Side-chain changes in a minibinder against an ABC transporter domain

The starting design was a 71-residue minibinder set against an ABC transporter domain-containing protein from Bilateria, possibly just one domain of it. All structures and binding effects described here were computed, and none was measured.

Target sequence: MPASNMTALQAVVDVDTERKELEHLAEELAGNDDDESQEKLMDIYERLDDMDASLAEKRAAEILHGLGFTKTMQMKACKDFSGGWRMRIALARALYLKPSLLLLDEPTNHLDLEACVWLEGELSKYKRTLLIVSHSQDFMNGVCTNIIHLFQKKLVYYTGNYDQFVKTRIELLENQMKRYNWEQAQLQHMKVHHFKLVSFTYFAGNV

Starting binder: EMTRAEILAEAIRDVLRLFHGIPAENIRVRIYPADDDDDDDDDGLRVEVELDGGEPIEVMAAGSLRRYEAP

Backbone model:
Amino acid sequence: MPASNMTALQAVVDVDTERKELEHLAEELAGNDDDESQEKLMDIYERLDDMDASLAEKRAAEILHGLGFTKTMQMKACKDFSGGWRMRIALARALYLKPSLLLLDEPTNHLDLEACVWLEGELSKYKRTLLIVSHSQDFMNGVCTNIIHLFQKKLVYYTGNYDQFVKTRIELLENQMKRYNWEQAQLQHMKVHHFKLVSFTYFAGNV
Amino acid sequence: EMTRAEILAEAIRDVLRLFHGIPAENIRVRIYPADDDDDDDDDGLRVEVELDGGEPIEVMAAGSLRRYEAP
């Protein structure tokens, strides 16, 4: 919904499809006068009341505020924002919904320092599956529990945060260098042994 | 060569397999790359995940999936 006529606040709240489905069903049932439809409508209204629409707007406003939206900006239409600000609205929608899998592609690129710090705090508390693509070492270190490193067109998986990933990678490189140095020493030894073998063969040809 | 979308799809499949125990053959991931028809301001990332024989996974993506320039 990035370039829509909805306000930023409404665009965040609108992501909750369960509430939207209940509201749509309520409108459909309100057009019927039979007793069964009216009983279902009362059940739907009770559930909608439990969800508390005013609390929904409060949550959305808190997320938008954390991402740098003033109260005035929250009432502004999405179409009136630049792409970077509309990206923040998309991020707010994702945080509001709390999906089972949240995929964030370079989420800090359009954020100032205060918004990045706020986002780090929110994502460190996120209890569901979070997959982040980022070049920011500090951000990954504050949020991520596992690192996926794209290396030579392969995905290599490391447990721990970014600092632990760096330590592990350094250890792997050191072990590769030890193996390389050992192999070079074996090749030099073979060369020396080869010279002795050549000399011995040449000497053995005396008879 | 793998595209950025193919890399992300593989990562999603691996995460679901490793951390949720879902067999890889039961996971289908579709990532829609940026279309040539996209507006300059449209940074939408679209991801769909389907599970064979399981409940759909609620997925949401946010980010700027820019067109990857080939080297």

The binder's third strand ran alongside a target strand, with Glu58, Met60 and Ala62 making backbone hydrogen bonds to target Ser100, Leu101, Leu103 and Asp105. Its first helix lay across the target's sheet, against Leu150, Leu155 and Tyr157. Each variant was made from the best design so far, the current lead, and compared with it.

The first variant was R4I+E10W+A62Q. Binder Arg4 had formed a salt bridge with target Asp105, Glu10 had touched target Leu155, and Ala62 had joined the strand pairing. The variant ranked lower and was dropped. Trp10 added target Lys154 and Gln62 reached target Ala90, but the salt bridge was gone. That loss, or a polar amide in hydrophobic surroundings, may have been responsible.

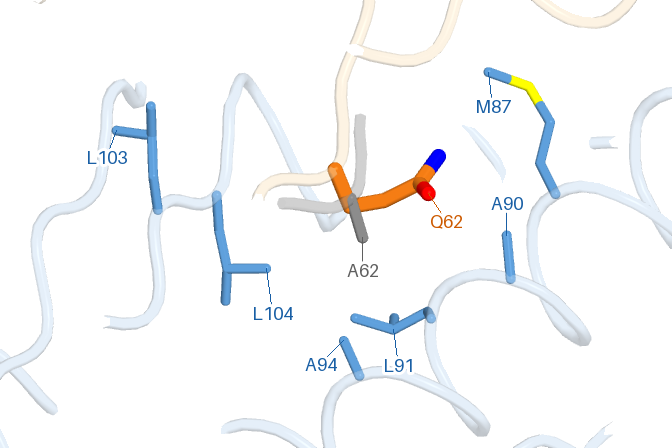
A62Q near target Ala90, Leu91 and Leu104, with the old side chain gray, the new one orange and target residues blue. In every panel, a dashed line is a polar contact in that particular model; a bond that most other predictions lack is treated as absent in the text.

D42T changed a binder loop aspartate that grazed target Pro2. The ranking hardly moved, and the lead stayed. Thr42 rested against target Met87, apparently to little benefit.

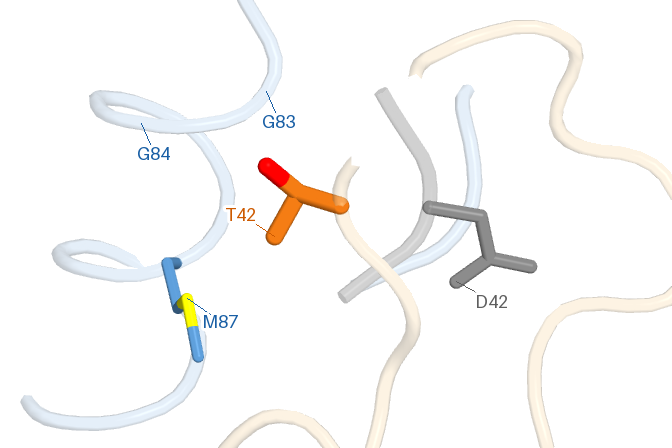
D42T near target Gly83, Gly84 and Met87, with the old binder laid onto the new pose.

In M2F+M60L+L65Y, binder Met2 and Leu65 had only brushed target Lys153 and Asp105, respectively, while Met60 had nestled among target Val15, Arg93, Ala94, Leu97 and Pro99. The result was a predicted loss. Phe2 leaned on Lys153 and Tyr65 remained marginal, while Leu60 gave up Val15, Arg93 and a backbone bond to target Leu101. Position 60 was a plausible but unproven cause.

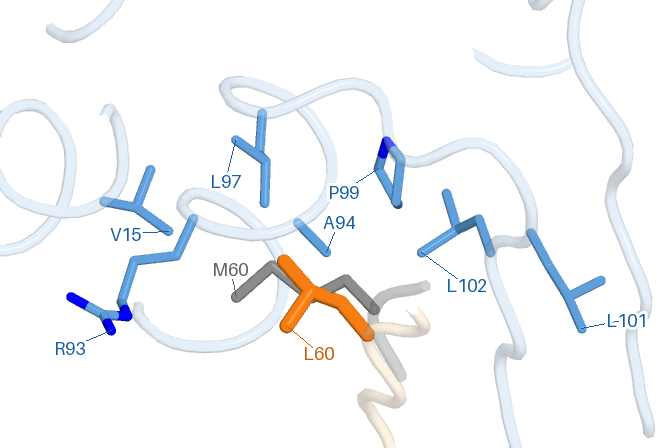
M60L among target Val15, Arg93, Ala94, Leu97 and Pro99.

L65F replaced the same binder leucine at the edge of target Asp105. It ranked higher and became the current lead. Phe65 lay against target Leu103, Leu104 and Asp105, and binder Val59 also gained contact with Leu103. The broad ring probably covered this strand better than leucine had.

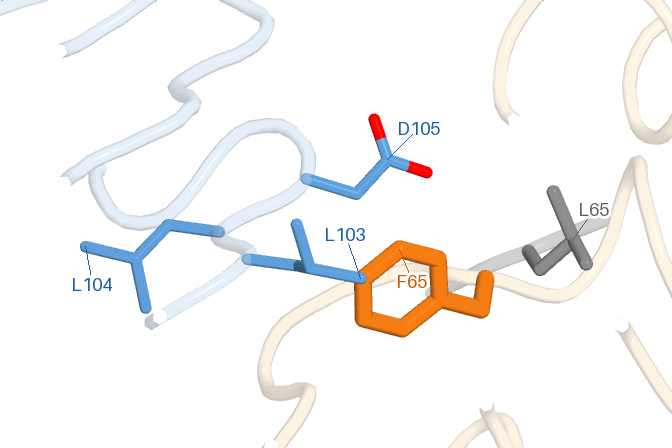
L65F beside target Leu103, Leu104 and Asp105.

V47L lengthened a valine in the binder's second strand that sat against target Leu103. The predicted loss was large. The pose shifted, Leu47 scarcely reached Leu103, binder Ile12 and Val59 came away from it, and Phe65 lost target Leu104. This tightly fitted spot seemed to have no room for leucine.

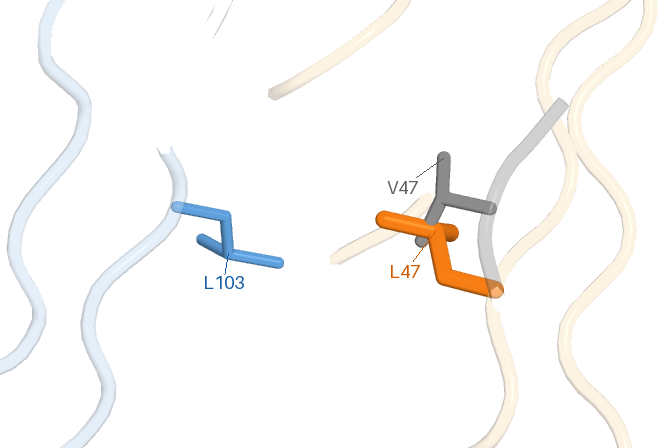
V47L beside target Leu103.

S64D placed a charge on a binder loop serine that skimmed target Met87 and Asp105. It ranked about level and was not kept. Asp64 stayed just as peripheral, which probably explained the indifference.

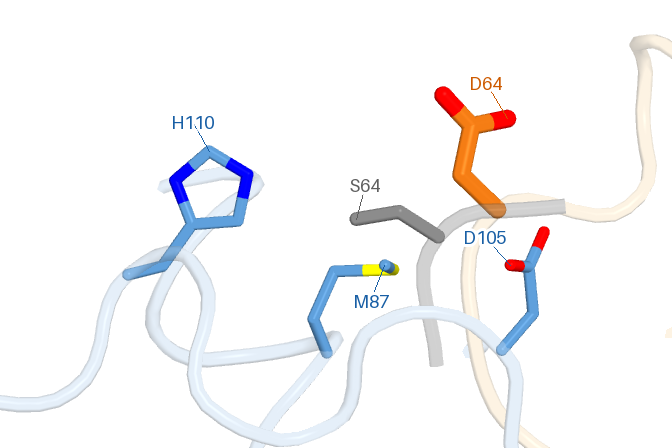
S64D near target Met87, Asp105 and His110.

D36P+D40F+M60A altered binder Asp36, which had no lasting contact, Asp40, which formed a salt bridge with target Arg86, and Met60 in its pocket. No real change was predicted, so the lead stood. Pro36 stayed clear, Phe40 settled among target Ala3, Ala11, Cys78, Ile89, Ala90 and Arg93, and binder Asp39 hydrogen-bonded to target Ser4. Ala60 kept the strand pairing but touched only target Ala94 and Pro99. Gains and losses may have cancelled.

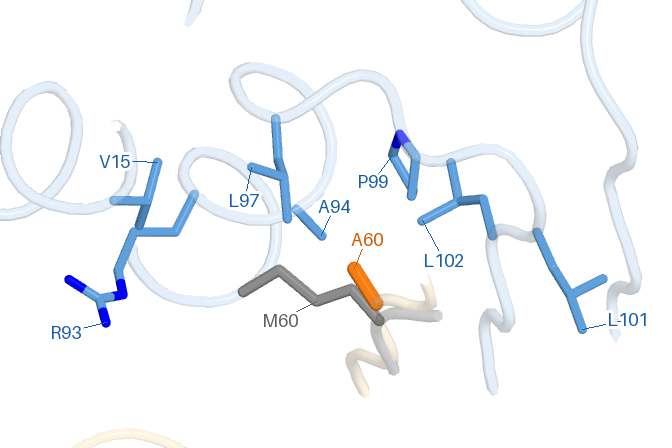
M60A among target Val15, Arg93, Ala94, Leu97 and Pro99.

G63Y put a ring on the glycine just past the binder's third strand, in faint contact with target Asp105. This variant ranked far lower. Tyr63 met Asp105, but the binder shifted and Phe65 left target Leu103 and Leu104. The loop likely depended on glycine's small size or backbone freedom.

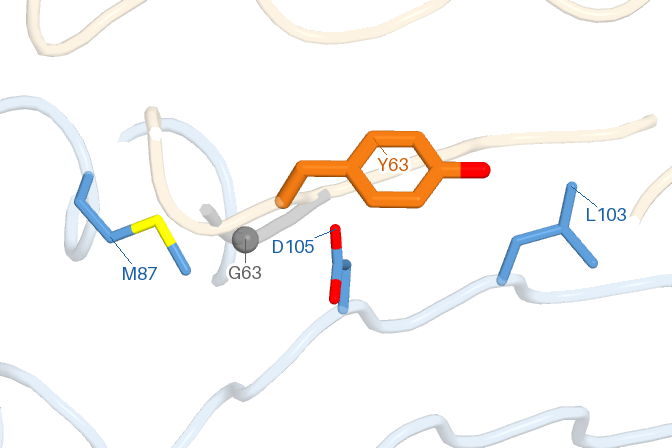
G63Y near target Met87, Leu103 and Asp105.

M60L then appeared alone, replacing the binder methionine that reached target Val15 and Arg93. It was predicted to destabilize the complex. Leu60 lost both contacts, though the strand pairing held and binder Arg4 gained a salt bridge to target Asp105. Alanine had shed those contacts too without a net penalty, so either its companion mutations had compensated or leucine's branched shape fitted poorly.

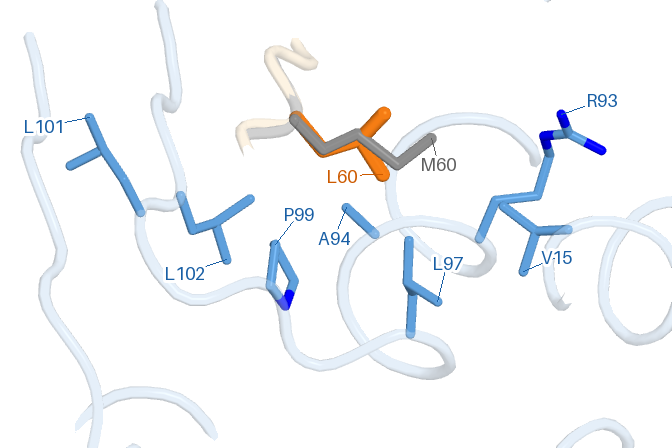
M60L facing target Val15, Arg93, Ala94 and Leu97.

D40F+I57L+E58P removed the salt bridges from binder Asp40 to target Arg86 and from Glu58 to target Arg128. Glu58 had also touched target Leu97 and Pro99, while Ile57 had grazed target Ser100 and Leu101. The variant ranked alongside the current lead, which was retained. Phe40 filled the same pocket as before, Leu57 and Pro58 met Ser100, and the backbone pairing survived. Again, new packing may only have offset lost charge pairs.

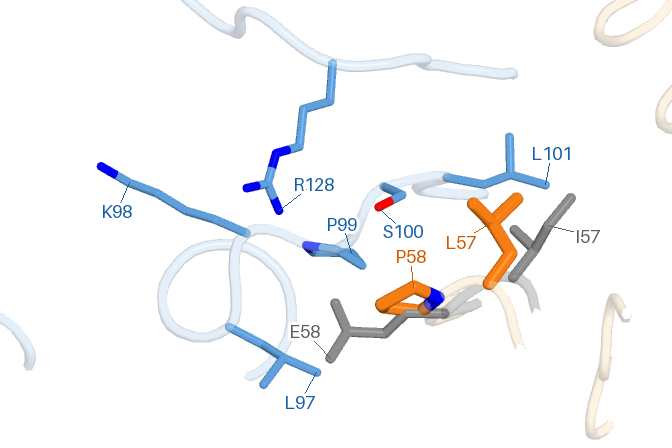
E58P and I57L near target Leu97, Pro99, Ser100 and Arg128.

F19I exchanged a binder helix residue then resting on target Val198. The effect was negligible, and the mutation was set aside. Ile19 made no persistent contact, suggesting that the ring had contributed little.

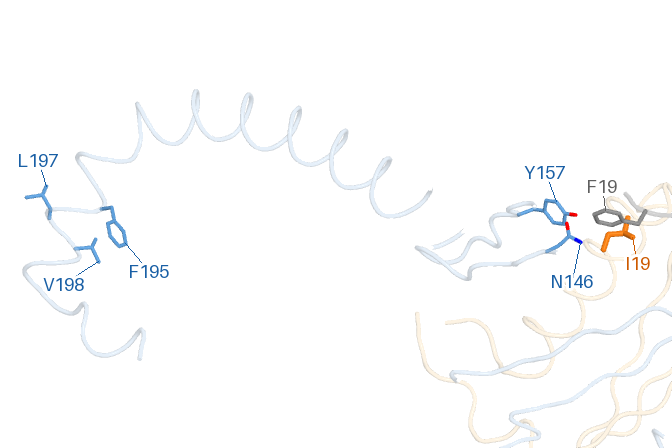
F19I near target Asn146, Tyr157 and Val198.

H20Q+M60A+A62V changed binder His20, hydrogen-bonded to target Thr129, the pocket-filling Met60, and Ala62, which touched target Leu91. A predicted gain made this the current lead. Gln20 kept Thr129 and added hydrogen bonds to target Ser100, Ala60 held target Ala94 and Pro99, and Val62 spread across target Ala90, Leu91 and Leu104. Binder Ile7 also reached target Leu155. Valine suits both strands and hydrophobic hollows, which may have helped, but no mutation could be credited separately.

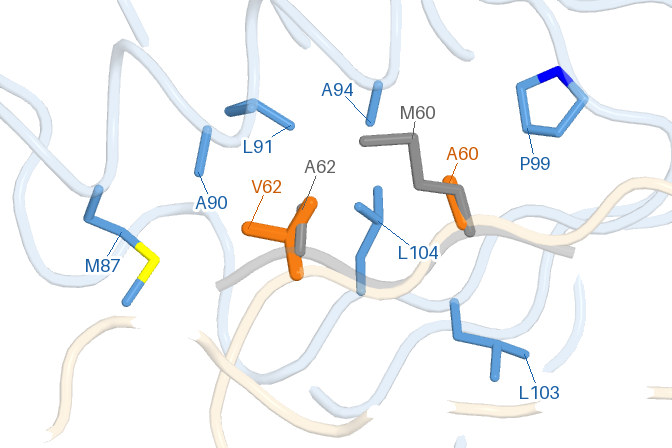
M60A and A62V among target Ala90, Leu91, Ala94, Pro99 and Leu104.

In E10Q+F19Q+D42P, binder Glu10 had lain on target Leu155 and Phe19 on target Asn146, while Asp42 had no stable partner. The ranking was essentially unchanged, and the lead remained. Gln10 kept Leu155, Gln19 brushed target Thr129, and Pro42 met target Met1 and Met87. Binder Ile57 gained contact with target Ser100, but Gln20 lost its bonds there and Glu58 its bridge to target Arg128. Those polar links were perhaps minor, or were compensated.

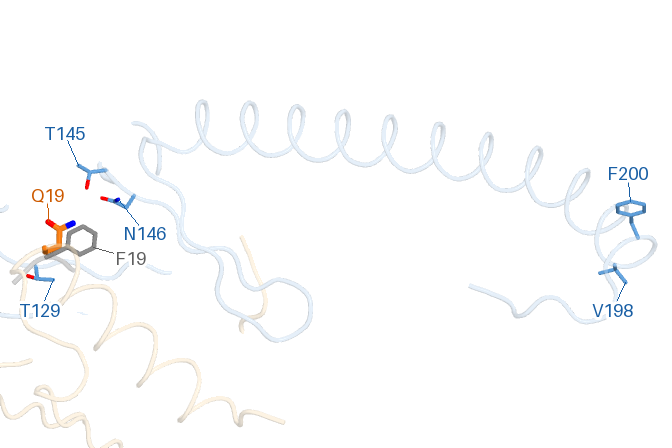
F19Q near target Thr129, Asn146 and Val198.

Y68F took the hydroxyl off a binder loop tyrosine that had no consistent contact. Neither gain nor loss was predicted, and tyrosine stayed. Phe68 found target Val133, but a contact from the tail seemed to count for little.

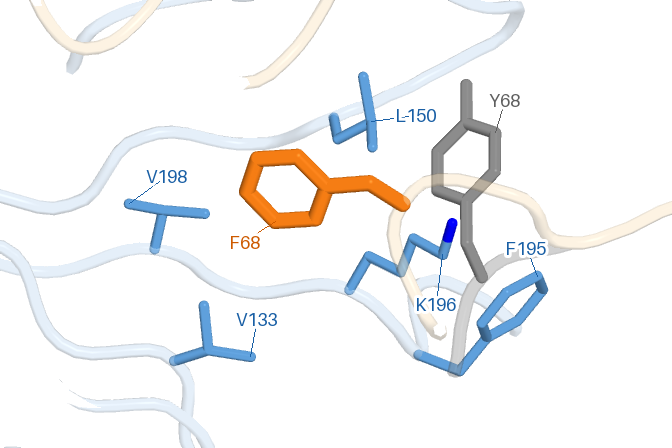
Y68F near target Val133, Leu150 and Phe195.

I12T made a binder helix residue lying against target Leu103 smaller and more polar. It was predicted to stabilize the complex and was carried forward. Thr12 only skimmed target Leu101, Leu103 and Leu131, while binder Val62 gained target Met87 and Ile7 lost target Leu155. These contacts did not clearly explain the gain, although less bulk may have let the binder settle differently.

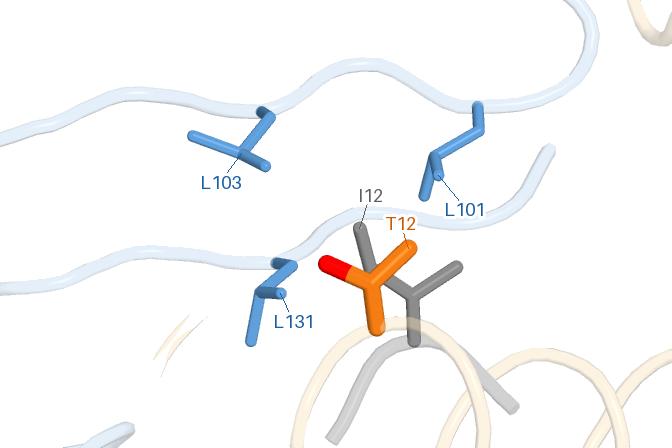
I12T beside target Leu101, Leu103 and Leu131.

The best design overall carried I12T+H20Q+M60A+A62V+L65F. It ranked far higher than the start, with a confidently predicted interface.

Final binder: EMTRAEILAEATRDVLRLFQGIPAENIRVRIYPADDDDDDDDDGLRVEVELDGGEPIEVAAVGSFRRYEAP

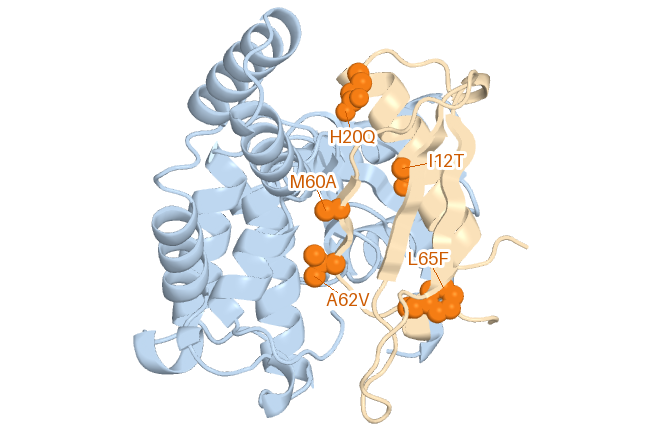
The final complex, with the target pale blue, the binder pale orange and side chains that differ from the start as orange spheres.

The predictions favored a binder that paired residues 58 to 62 with the target backbone from Ser100 to Asp105. Binder Leu8, Leu16, Val47, Val59 and Ala61 gave target Leu101 and Leu103 a hydrophobic cover, while Asp14 and Leu18 held target Tyr157. A hydrogen-bonding glutamine at binder position 20, a small alanine at 60 and a hydrophobic valine at 62 were favored as a set. Threonine at 12 and phenylalanine at 65 each helped alone, although Phe65 was not among the final model's firm contacts. Extra packing from loop positions 40, 42 and 68 brought no net predicted benefit in the variants tried. The changes to avoid were leucine at 60 and, above all, added bulk at Val47 or Gly63, where leucine and tyrosine, respectively, shifted the modelled pose.